# Side-chain changes in an antibody Fv designed against a YCII-related protein

The target is a bacterial YCII-related domain-containing protein, or possibly one domain of it.

Target sequence: MHRKIKLIWDFRGPAASKTAEHHEKHLKEYIAIEKLTLDITGFQDINEMYSIAFMVVEEADMIAVRDALKPHRGEVYSDQ

The site includes a helical patch (E59, M62, I63, R66), neighbouring strand residues (I5, L7 and H72 to V76), and a region around R12, N47 and Y50. The binder is an antibody Fv, numbered sequentially along each chain. Its residues are marked heavy-chain or light-chain, and unmarked residues belong to the target.

Starting design: VH: EVQLQQSGAELVKPGASVKLSCTASGFTITEYFMHWVKQRPEKGLEWIGRINPAAGETKYDPKFQDKATITADTSSNTAYLQLSSLTSEDTAVYYCAGEDNDGLSYWGQGTTLTVSS VL: DIQMTQSPASLSASVGETVTITCRASGNVWNFLAWYQQKQGKSPQLLVYNANELADGVPSRFSGSGSGTQYSLKINSLQPEDFGSYYCQHHFGDVLTFGGGTKLEIK

Folding the sequences together gives this model.
Amino acid sequence: MHRKIKLIWDFRGPAASKTAEHHEKHLKEYIAIEKLTLDITGFQDINEMYSIAFMVVEEADMIAVRDALKPHRGEVYSDQ
Amino acid sequence: EVQLQQSGAELVKPGASVKLSCTASGFTITEYFMHWVKQRPEKGLEWIGRINPAAGETKYDPKFQDKATITADTSSNTAYLQLSSLTSEDTAVYYCAGEDNDGLSYWGQGTTLTVSS
Amino acid sequence: DIQMTQSPASLSASVGETVTITCRASGNVWNFLAWYQQKQGKSPQLLVYNANELADGVPSRFSGSGSGTQYSLKINSLQPEDFGSYYCQHHFGDVLTFGGGTKLEIK
Repeated sequence: MHRKIKLIWDFRGPAASKTAEHHEKHLKEYIAIEKLTLDITGFQDINEMYSIAFMVVEEADMIAVRDALKPHRGEVYSDQ
Repeated sequence: EVQLQQSGAELVKPGASVKLSCTASGFTITEYFMHWVKQRPEKGLEWIGRINPAAGETKYDPKFQDKATITADTSSNTAYLQLSSLTSEDTAVYYCAGEDNDGLSYWGQGTTLTVSS
Repeated sequence: DIQMTQSPASLSASVGETVTITCRASGNVWNFLAWYQQKQGKSPQLLVYNANELADGVPSRFSGSGSGTQYSLKINSLQPEDFGSYYCQHHFGDVLTFGGGTKLEIK
């Protein structure tokens, strides 16, 4: 069973929420263009000055996505 | 312009507790993750843990989970490391560091803690 | 938790030589790996992040490489100011771990 990886981008400052939302849109576009098997993305406002965007990838896609999109952090993703 | 200023050296007895501070200038600590790193004499760097002051979240290396408590006070722009039940093994230099998108890009000058009977 | 095994523990080299320091991770860290330099009596400084990206102001004679569980720091044309200790650190997941360090001494 292959692990899934959650890739995270951190955005800070007064434009954090808008930047995170726009970044997630780009993540969805990347998934569609590259025909990745997982379509799991999101953005989350933590507070007024800090937001994240994320996408989940399979291990097989990890190197290509990391090199193309340069996520800030990564962790093992649990379905539940 | 970004600076992390740590509190001064401490000489304490075994069994006591100590609270080390790390005050930021040139930025607000909610802009970064704030880390604490231990370095014993003649030893390497050991990661203790971090706080995300923007979210109030902490993470620790399991080795330090019962030893260390990391807090932040956003009103004073200061991160803290509290060490409890001190032993001679806690004698070390303690660094605070600020994490940006690259890594631990900003480091304090270190605080020397000596635990001696 | 992922452990980092760094080698060699110490290394002596002459000015002008090329040296390589390696780190092995006990599990894949997906290039979430940094290198730090610590000169004697000073705080650590970030050299390389994301396995192969140079931090601002770091001379181009430093380079990072690797993937998966195997990573390297290379210093071309060693200079006198390069002596000190070097540490790798992964930052994949919740617990970050440093390697044991490499003390680089100039002959």

All structures and outcomes here are computed, and none is measured. Each candidate is made from, and compared with, the working design, meaning the best one so far.

## The light-chain aromatics and the heavy-chain loops

The first candidate carries light-chain F92E, in CDR-L3, where the phenylalanine lies against I5, G74, E75 and V76. Checked in silico, it looks like a large downgrade. No reliable complex is modelled. A carboxylate is probably a poor match for the nonpolar I5 and V76, and E75 may repel it.

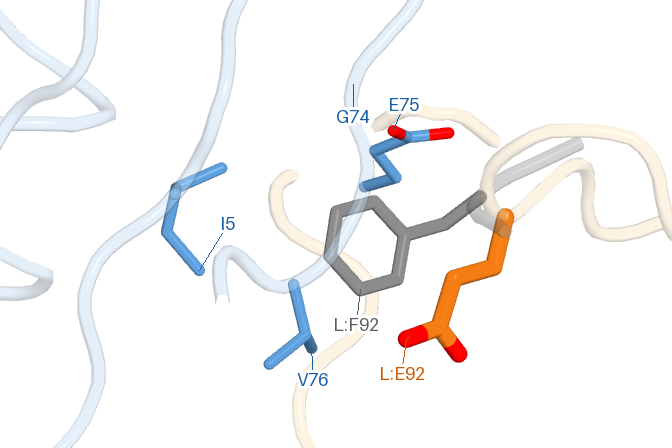
Light-chain F92E with target I5, G74, E75 and V76; close-ups show the old side chain in gray, the new one in orange and target residues in blue. Here and below, any dashes link polar atoms that lie close in one sampled model; only those that persist from model to model count as bonds in the text.

Light-chain F32H alters a CDR-L1 ring that rests on M62, R73 and G74. With this change applied, predicted binding is greatly reduced. Again the Fv cannot be placed with confidence. Histidine is smaller and more polar, so it may cover the methionine and the exposed glycine less well.

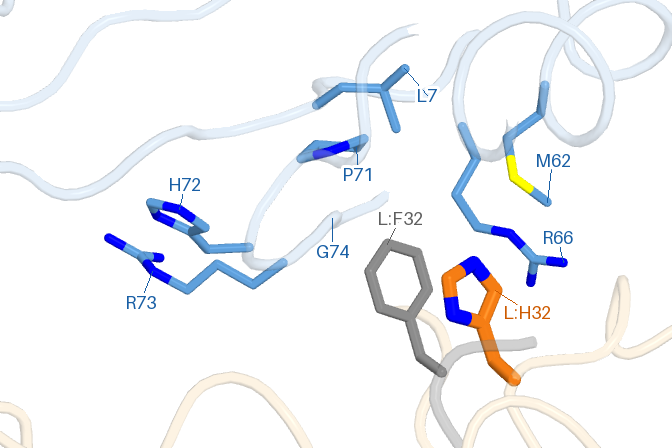
Light-chain F32H with target L7, M62, R66 and P71 to G74.

The next candidate combines heavy-chain E31Q, N52D and E99L with light-chain W30F. Heavy-chain E31 makes a backbone hydrogen bond to R12, heavy-chain N52 touches Y50, and heavy-chain E99 has no stable contact. Light-chain W30 covers E59 and M62 and has a backbone hydrogen bond to R66. The variant gives a predicted loss of affinity.

Heavy-chain Q31 keeps the R12 bond, D52 leaves Y50 and only grazes I46, and L99 remains uninvolved. Light-chain F30 touches R3, I5, E59 and M62 but lacks the R66 bond. Heavy-chain A54 also loses its hydrogen bond to N47 and its contact with Y50. Poorer coverage of Y50 may contribute, but no one change can be blamed.

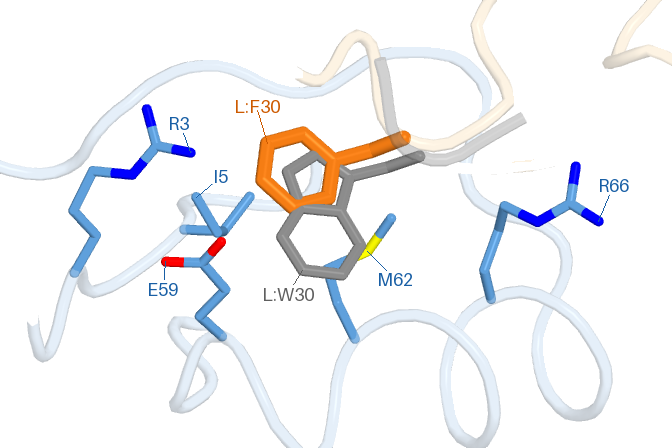
Light-chain W30F with target R3, I5, E59, M62 and R66.

Light-chain F32W puts an indole in place of the ring on M62, R73 and G74. As a variant of the working design, it is predicted to bind more strongly, and it is carried forward. The tryptophan keeps those contacts and reaches L7, R66 and P71, while light-chain W30 gains I63. The broader ring probably buries more of the surface between helix and strand, which also fits the histidine result.

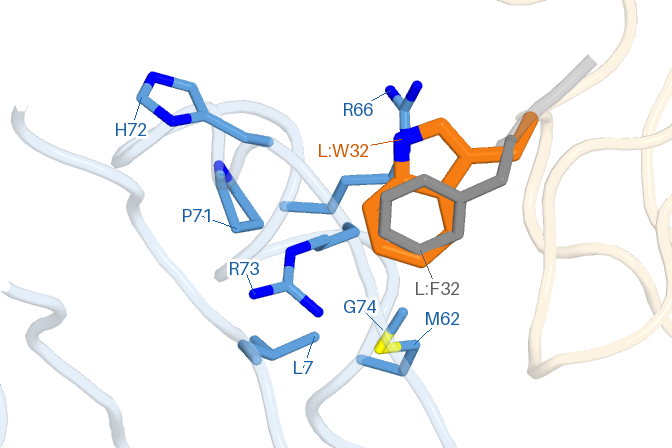
Light-chain F32W with target L7, M62, R66 and P71 to G74.

Heavy-chain F33P, A54T and A55G come together with light-chain D94L. Heavy-chain F33 rests on R73, heavy-chain A54 and A55 touch Y50, and heavy-chain A54 also has a backbone hydrogen bond to N47. Light-chain D94 sits near the like-charged E75. Checked computationally, the set looks like a major downgrade.

The Fv shifts on the target. Heavy-chain P33 merely brushes R12 and Y50, T54 touches I46 and hydrogen-bonds to its backbone, G55 has no lasting contact, and N52 loses Y50. Light-chain L94 hardly meets E75. Any relief of charge repulsion, and the new heavy-chain contacts with R12 and M49, apparently fail to offset the losses at R73 and Y50, though the individual effects cannot be separated.

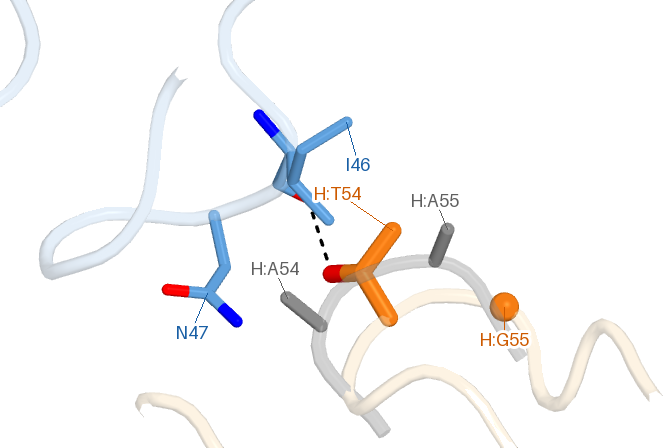
Heavy-chain A54T and A55G with target I46 and N47, the old binder laid onto the new pose.

Light-chain F92L puts an aliphatic side chain on I5, G74, E75 and V76. With it applied, binding is expected to fall sharply. Leucine retains G74 to V76 but misses I5, which light-chain W30 now touches, and light-chain N50 loses a hydrogen bond to R66. Hydrophobicity alone seems insufficient here; the reach and flat face of phenylalanine probably matter.

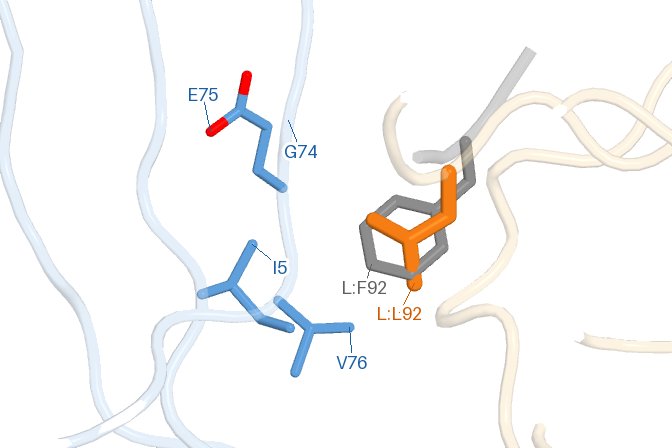
Light-chain F92L with target I5, G74, E75 and V76.

## Around the arginines R66 and R12

Light-chain N31E changes a CDR-L1 residue that only grazes R66 in the working design. The variant gives predicted affinity parity and is not retained. The glutamate does form a salt bridge with R66, but the cost of stripping water from both charges may cancel the attraction.

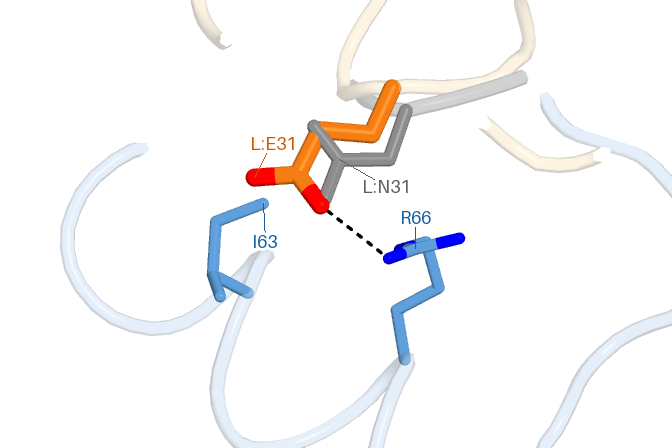
Light-chain N31E with target I63 and R66.

Heavy-chain E31I replaces a CDR-H1 glutamate that is now in marginal contact with R12. As a variant of the working design, it is a weaker predicted binder. The isoleucine makes a backbone hydrogen bond to R12, so the contacts do not explain the loss. Removing a negative charge near the arginine may be a cost in this setting.

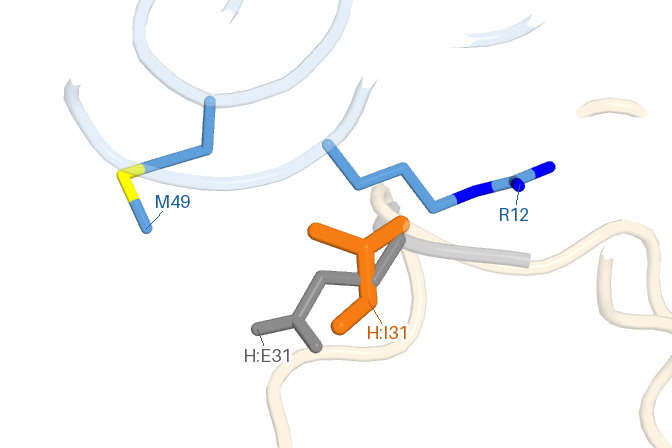
Heavy-chain E31I with target R12 and M49, the old binder laid onto the new pose.

Light-chain N50E alters a CDR-L2 asparagine that lies against R66 and hydrogen-bonds to it. Checked in silico, it looks like a downgrade. The glutamate scarcely touches R66 and forms no salt bridge. The longer side chain probably lacks the right geometry, despite its complementary charge.

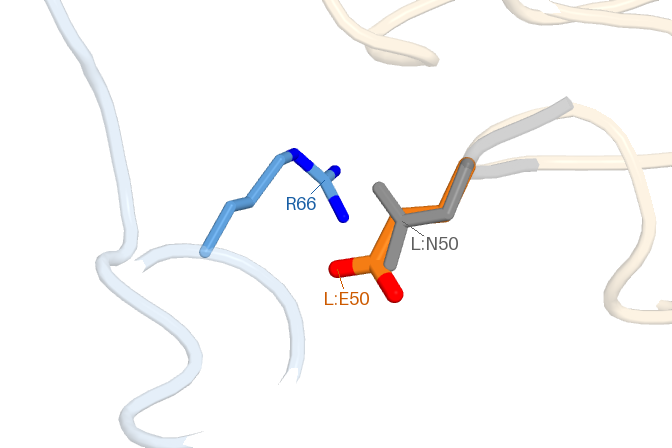
Light-chain N50E with target R66.

## The strand from H72 to V76 and its surroundings

Heavy-chain F33D and A55W are combined with light-chain N50E and F92Q. The original residues contact R73, Y50, R66 and the I5/G74–V76 patch, respectively. With these changes applied, predicted binding is much reduced. No dependable pose emerges. The set removes two interface rings and includes a change already unfavourable alone, so several causes are plausible.

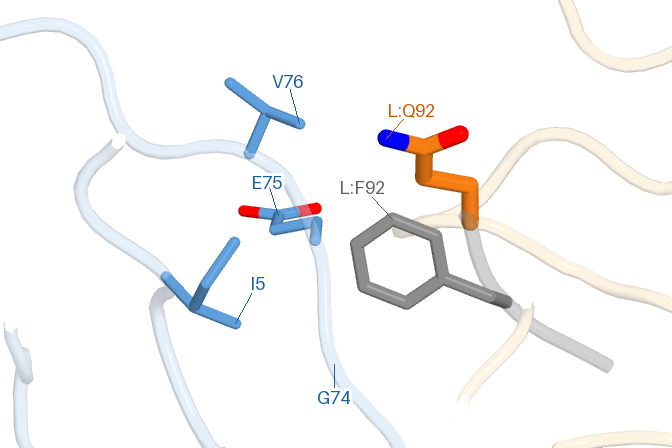
Light-chain F92Q with target I5, G74, E75 and V76.

Heavy-chain N101F enlarges the CDR-H3 residue that touches H72. This variant gives a predicted affinity loss. The phenylalanine still meets H72 and finds no further partner. The contacts leave the reason unclear, although the loop may accommodate bulk poorly.

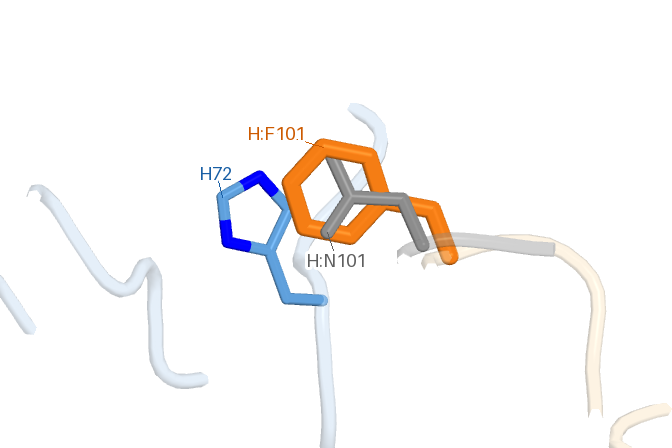
Heavy-chain N101F with target H72.

Heavy-chain N52Y is joined by light-chain W30L, W32F and G93S. Heavy-chain N52 hydrogen-bonds to R12 and Y50 and lies against the latter. Light-chain W30 covers E59, M62 and I63 and has a backbone bond to R66, light-chain W32 spans L7, M62, R66, P71, R73 and G74, and light-chain G93 pairs backbone to backbone with G74. Relative to the working design, this candidate is predicted to bind far more weakly. Its placement is too uncertain to assign contacts. Shrinking both tryptophans could remove much of the buried surface, but the other changes may also contribute.

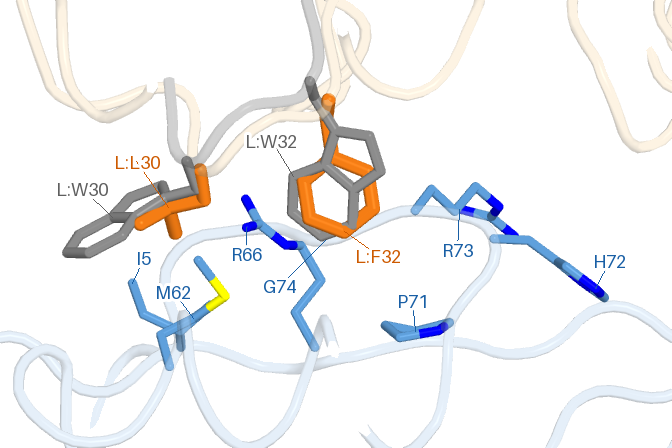
Light-chain W32F and W30L with target I5, M62, R66 and P71 to G74.

Heavy-chain E31D shortens the acidic residue that grazes R12. Checked computationally, it looks like an even trade, and the working design stands. The aspartate touches R12 just as lightly. With the charge preserved and little contact to lose, length seems unimportant.

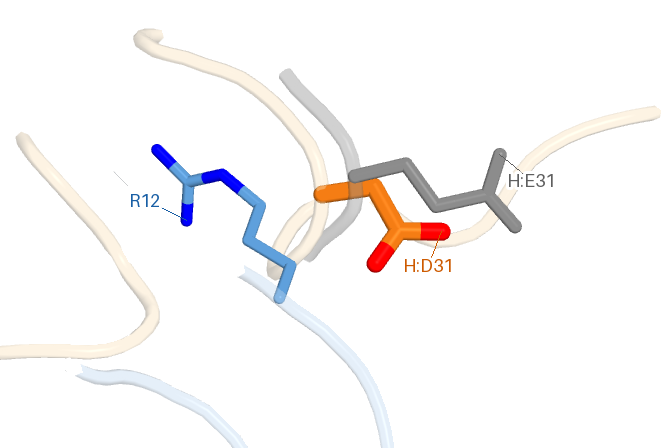
Heavy-chain E31D with target R12.

Light-chain F92I places a β-branched side chain at the patch formed by I5, G74, E75 and V76. With this change, expected binding drops steeply. No convincing complex is obtained. Together with the leucine and glutamate results, this suggests that the patch needs the shape of an aromatic ring.

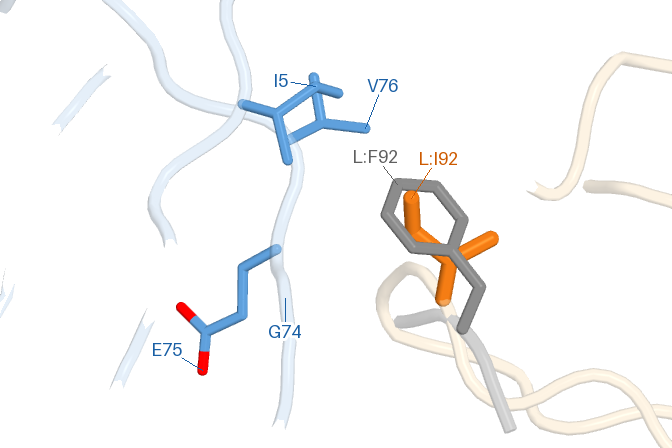
Light-chain F92I with target I5, G74, E75 and V76.

Heavy-chain F33Q replaces the CDR-H1 ring on R73 with an amide. The variant gives a predicted loss in affinity. Glutamine keeps only a faint contact with R73, and other contacts lapse: heavy-chain T30 with R12, heavy-chain N52 packing with Y50, and light-chain W32 with R66. An aromatic face suits arginine, and this one may also steady the neighbouring loops.

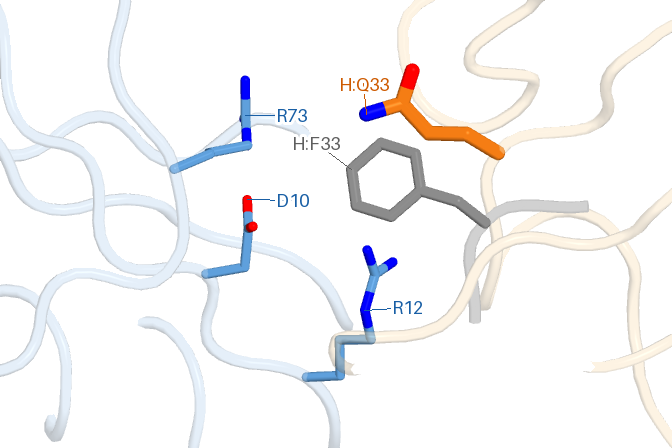
Heavy-chain F33Q with target D10, R12 and R73.

## The Y50 region and CDR-L1

Heavy-chain N52L changes the CDR-H2 asparagine that rests on Y50 and hydrogen-bonds to both Y50 and R12. As a variant of the working design, it is a stronger predicted binder, and it becomes the new working design.

Leucine gives up the hydrogen bonds but stays against Y50. Nearby, heavy-chain T30 moves its backbone bond from R12 to N47, heavy-chain E31 gains M49 and heavy-chain Y32 gains R12, while heavy-chain A54 loses N47 and Y50. Nonpolar packing on the tyrosine, together with this resettling of the loops, probably outweighs the lost bonds.

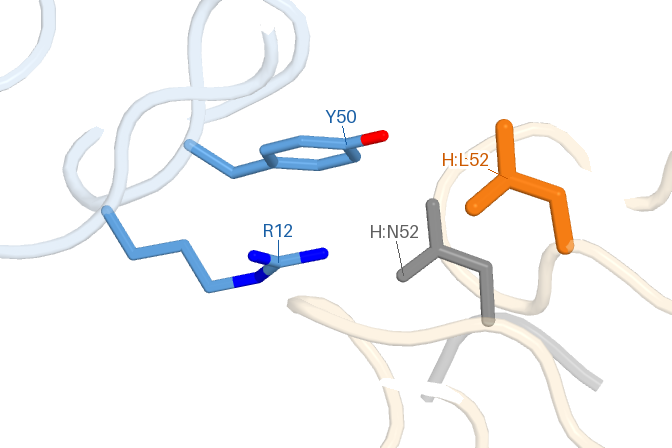
Heavy-chain N52L with target R12 and Y50.

The next candidate combines heavy-chain E31I, E99D and N101G with light-chain N31E. Heavy-chain E31 now touches R12 and M49 and has a backbone bond to R12. Heavy-chain E99 grazes R12, heavy-chain N101 touches H72 and hydrogen-bonds to it and R12, and light-chain N31 lies against R66. Checked in silico, the combination looks like an upgrade, and all four changes are carried forward.

Heavy-chain I31 keeps the backbone bond and packs against R12 and Y50, while light-chain E31 forms a salt bridge with R66. Heavy-chain D99 and G101 make no stable contact, and heavy-chain T30 loses its N47 bond. Earlier, heavy-chain E31I alone was unfavourable and light-chain N31E was neutral. Isoleucine may fit better now that heavy-chain L52 also rests on Y50, or the CDR-H3 changes may ease the fit, but no single change can be credited.

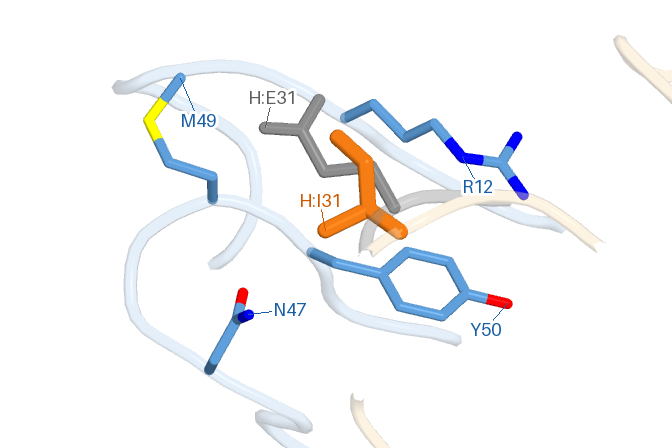
Heavy-chain E31I with target R12, N47, M49 and Y50.

Light-chain W32F restores the original ring where tryptophan now covers M62 and P71 to G74 and hydrogen-bonds to the H72 backbone. With this change applied, predicted binding is reduced. Phenylalanine keeps H72 to G74 but loses M62, P71 and the hydrogen bond. Light-chain W30 also loses I63, although light-chain E31 packs onto R66. Both the size of the indole and its NH donor probably count.

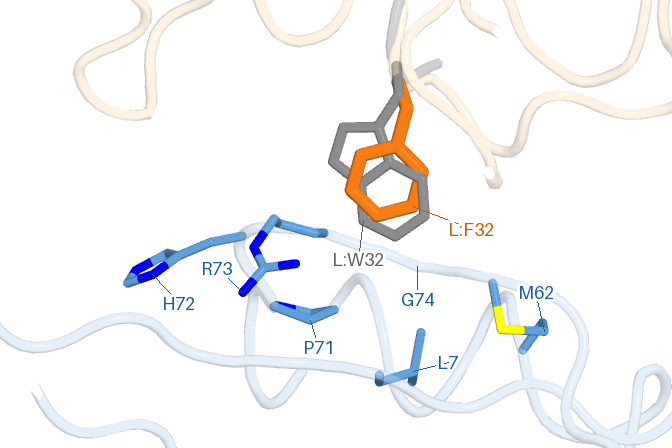
Light-chain W32F with target L7, M62 and P71 to G74.

## The resulting interface

The best design carries heavy-chain E31I, N52L, E99D and N101G and light-chain N31E and F32W. It is predicted to bind far better than the starting design, with a confidently modelled interface.

Final design: VH: EVQLQQSGAELVKPGASVKLSCTASGFTITIYFMHWVKQRPEKGLEWIGRILPAAGETKYDPKFQDKATITADTSSNTAYLQLSSLTSEDTAVYYCAGDDGDGLSYWGQGTTLTVSS VL: DIQMTQSPASLSASVGETVTITCRASGNVWEWLAWYQQKQGKSPQLLVYNANELADGVPSRFSGSGSGTQYSLKINSLQPEDFGSYYCQHHFGDVLTFGGGTKLEIK

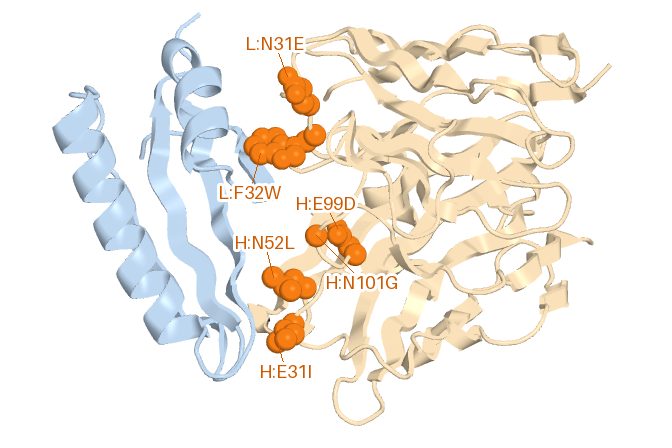
The whole final complex, with the target in pale blue, the binder in pale orange and side chains that differ from the start as orange spheres.

The predictions favour aromatic coverage of the strand around G74 and the adjacent helix. Light-chain position 92 is best served by phenylalanine, on I5 and G74 to V76, and light-chain position 32 by tryptophan, between M62 and the P71–G74 segment. Heavy-chain F33 supplies a ring against R73. Light-chain W30, on the helix, and light-chain G93, paired with G74, also belong to this interface, though neither is changed in isolation.

At Y50, the predictions favour nonpolar packing by heavy-chain L52, with isoleucine at heavy-chain position 31 supported only in the final combination. The salt bridge from light-chain E31 to R66 is compatible with the fit but has no demonstrated benefit of its own. Like charges remain between heavy-chain R50 and R73 and between light-chain D94 and E75, at an unknown cost.

The predictions disfavour aliphatic or acidic residues at light-chain 92, smaller rings at light-chain 32, glutamate at light-chain 50, glutamine at heavy-chain 33 and phenylalanine at heavy-chain 101. On this target, well-fitted rings and nonpolar contacts are expected to do more than acids added beside the arginines.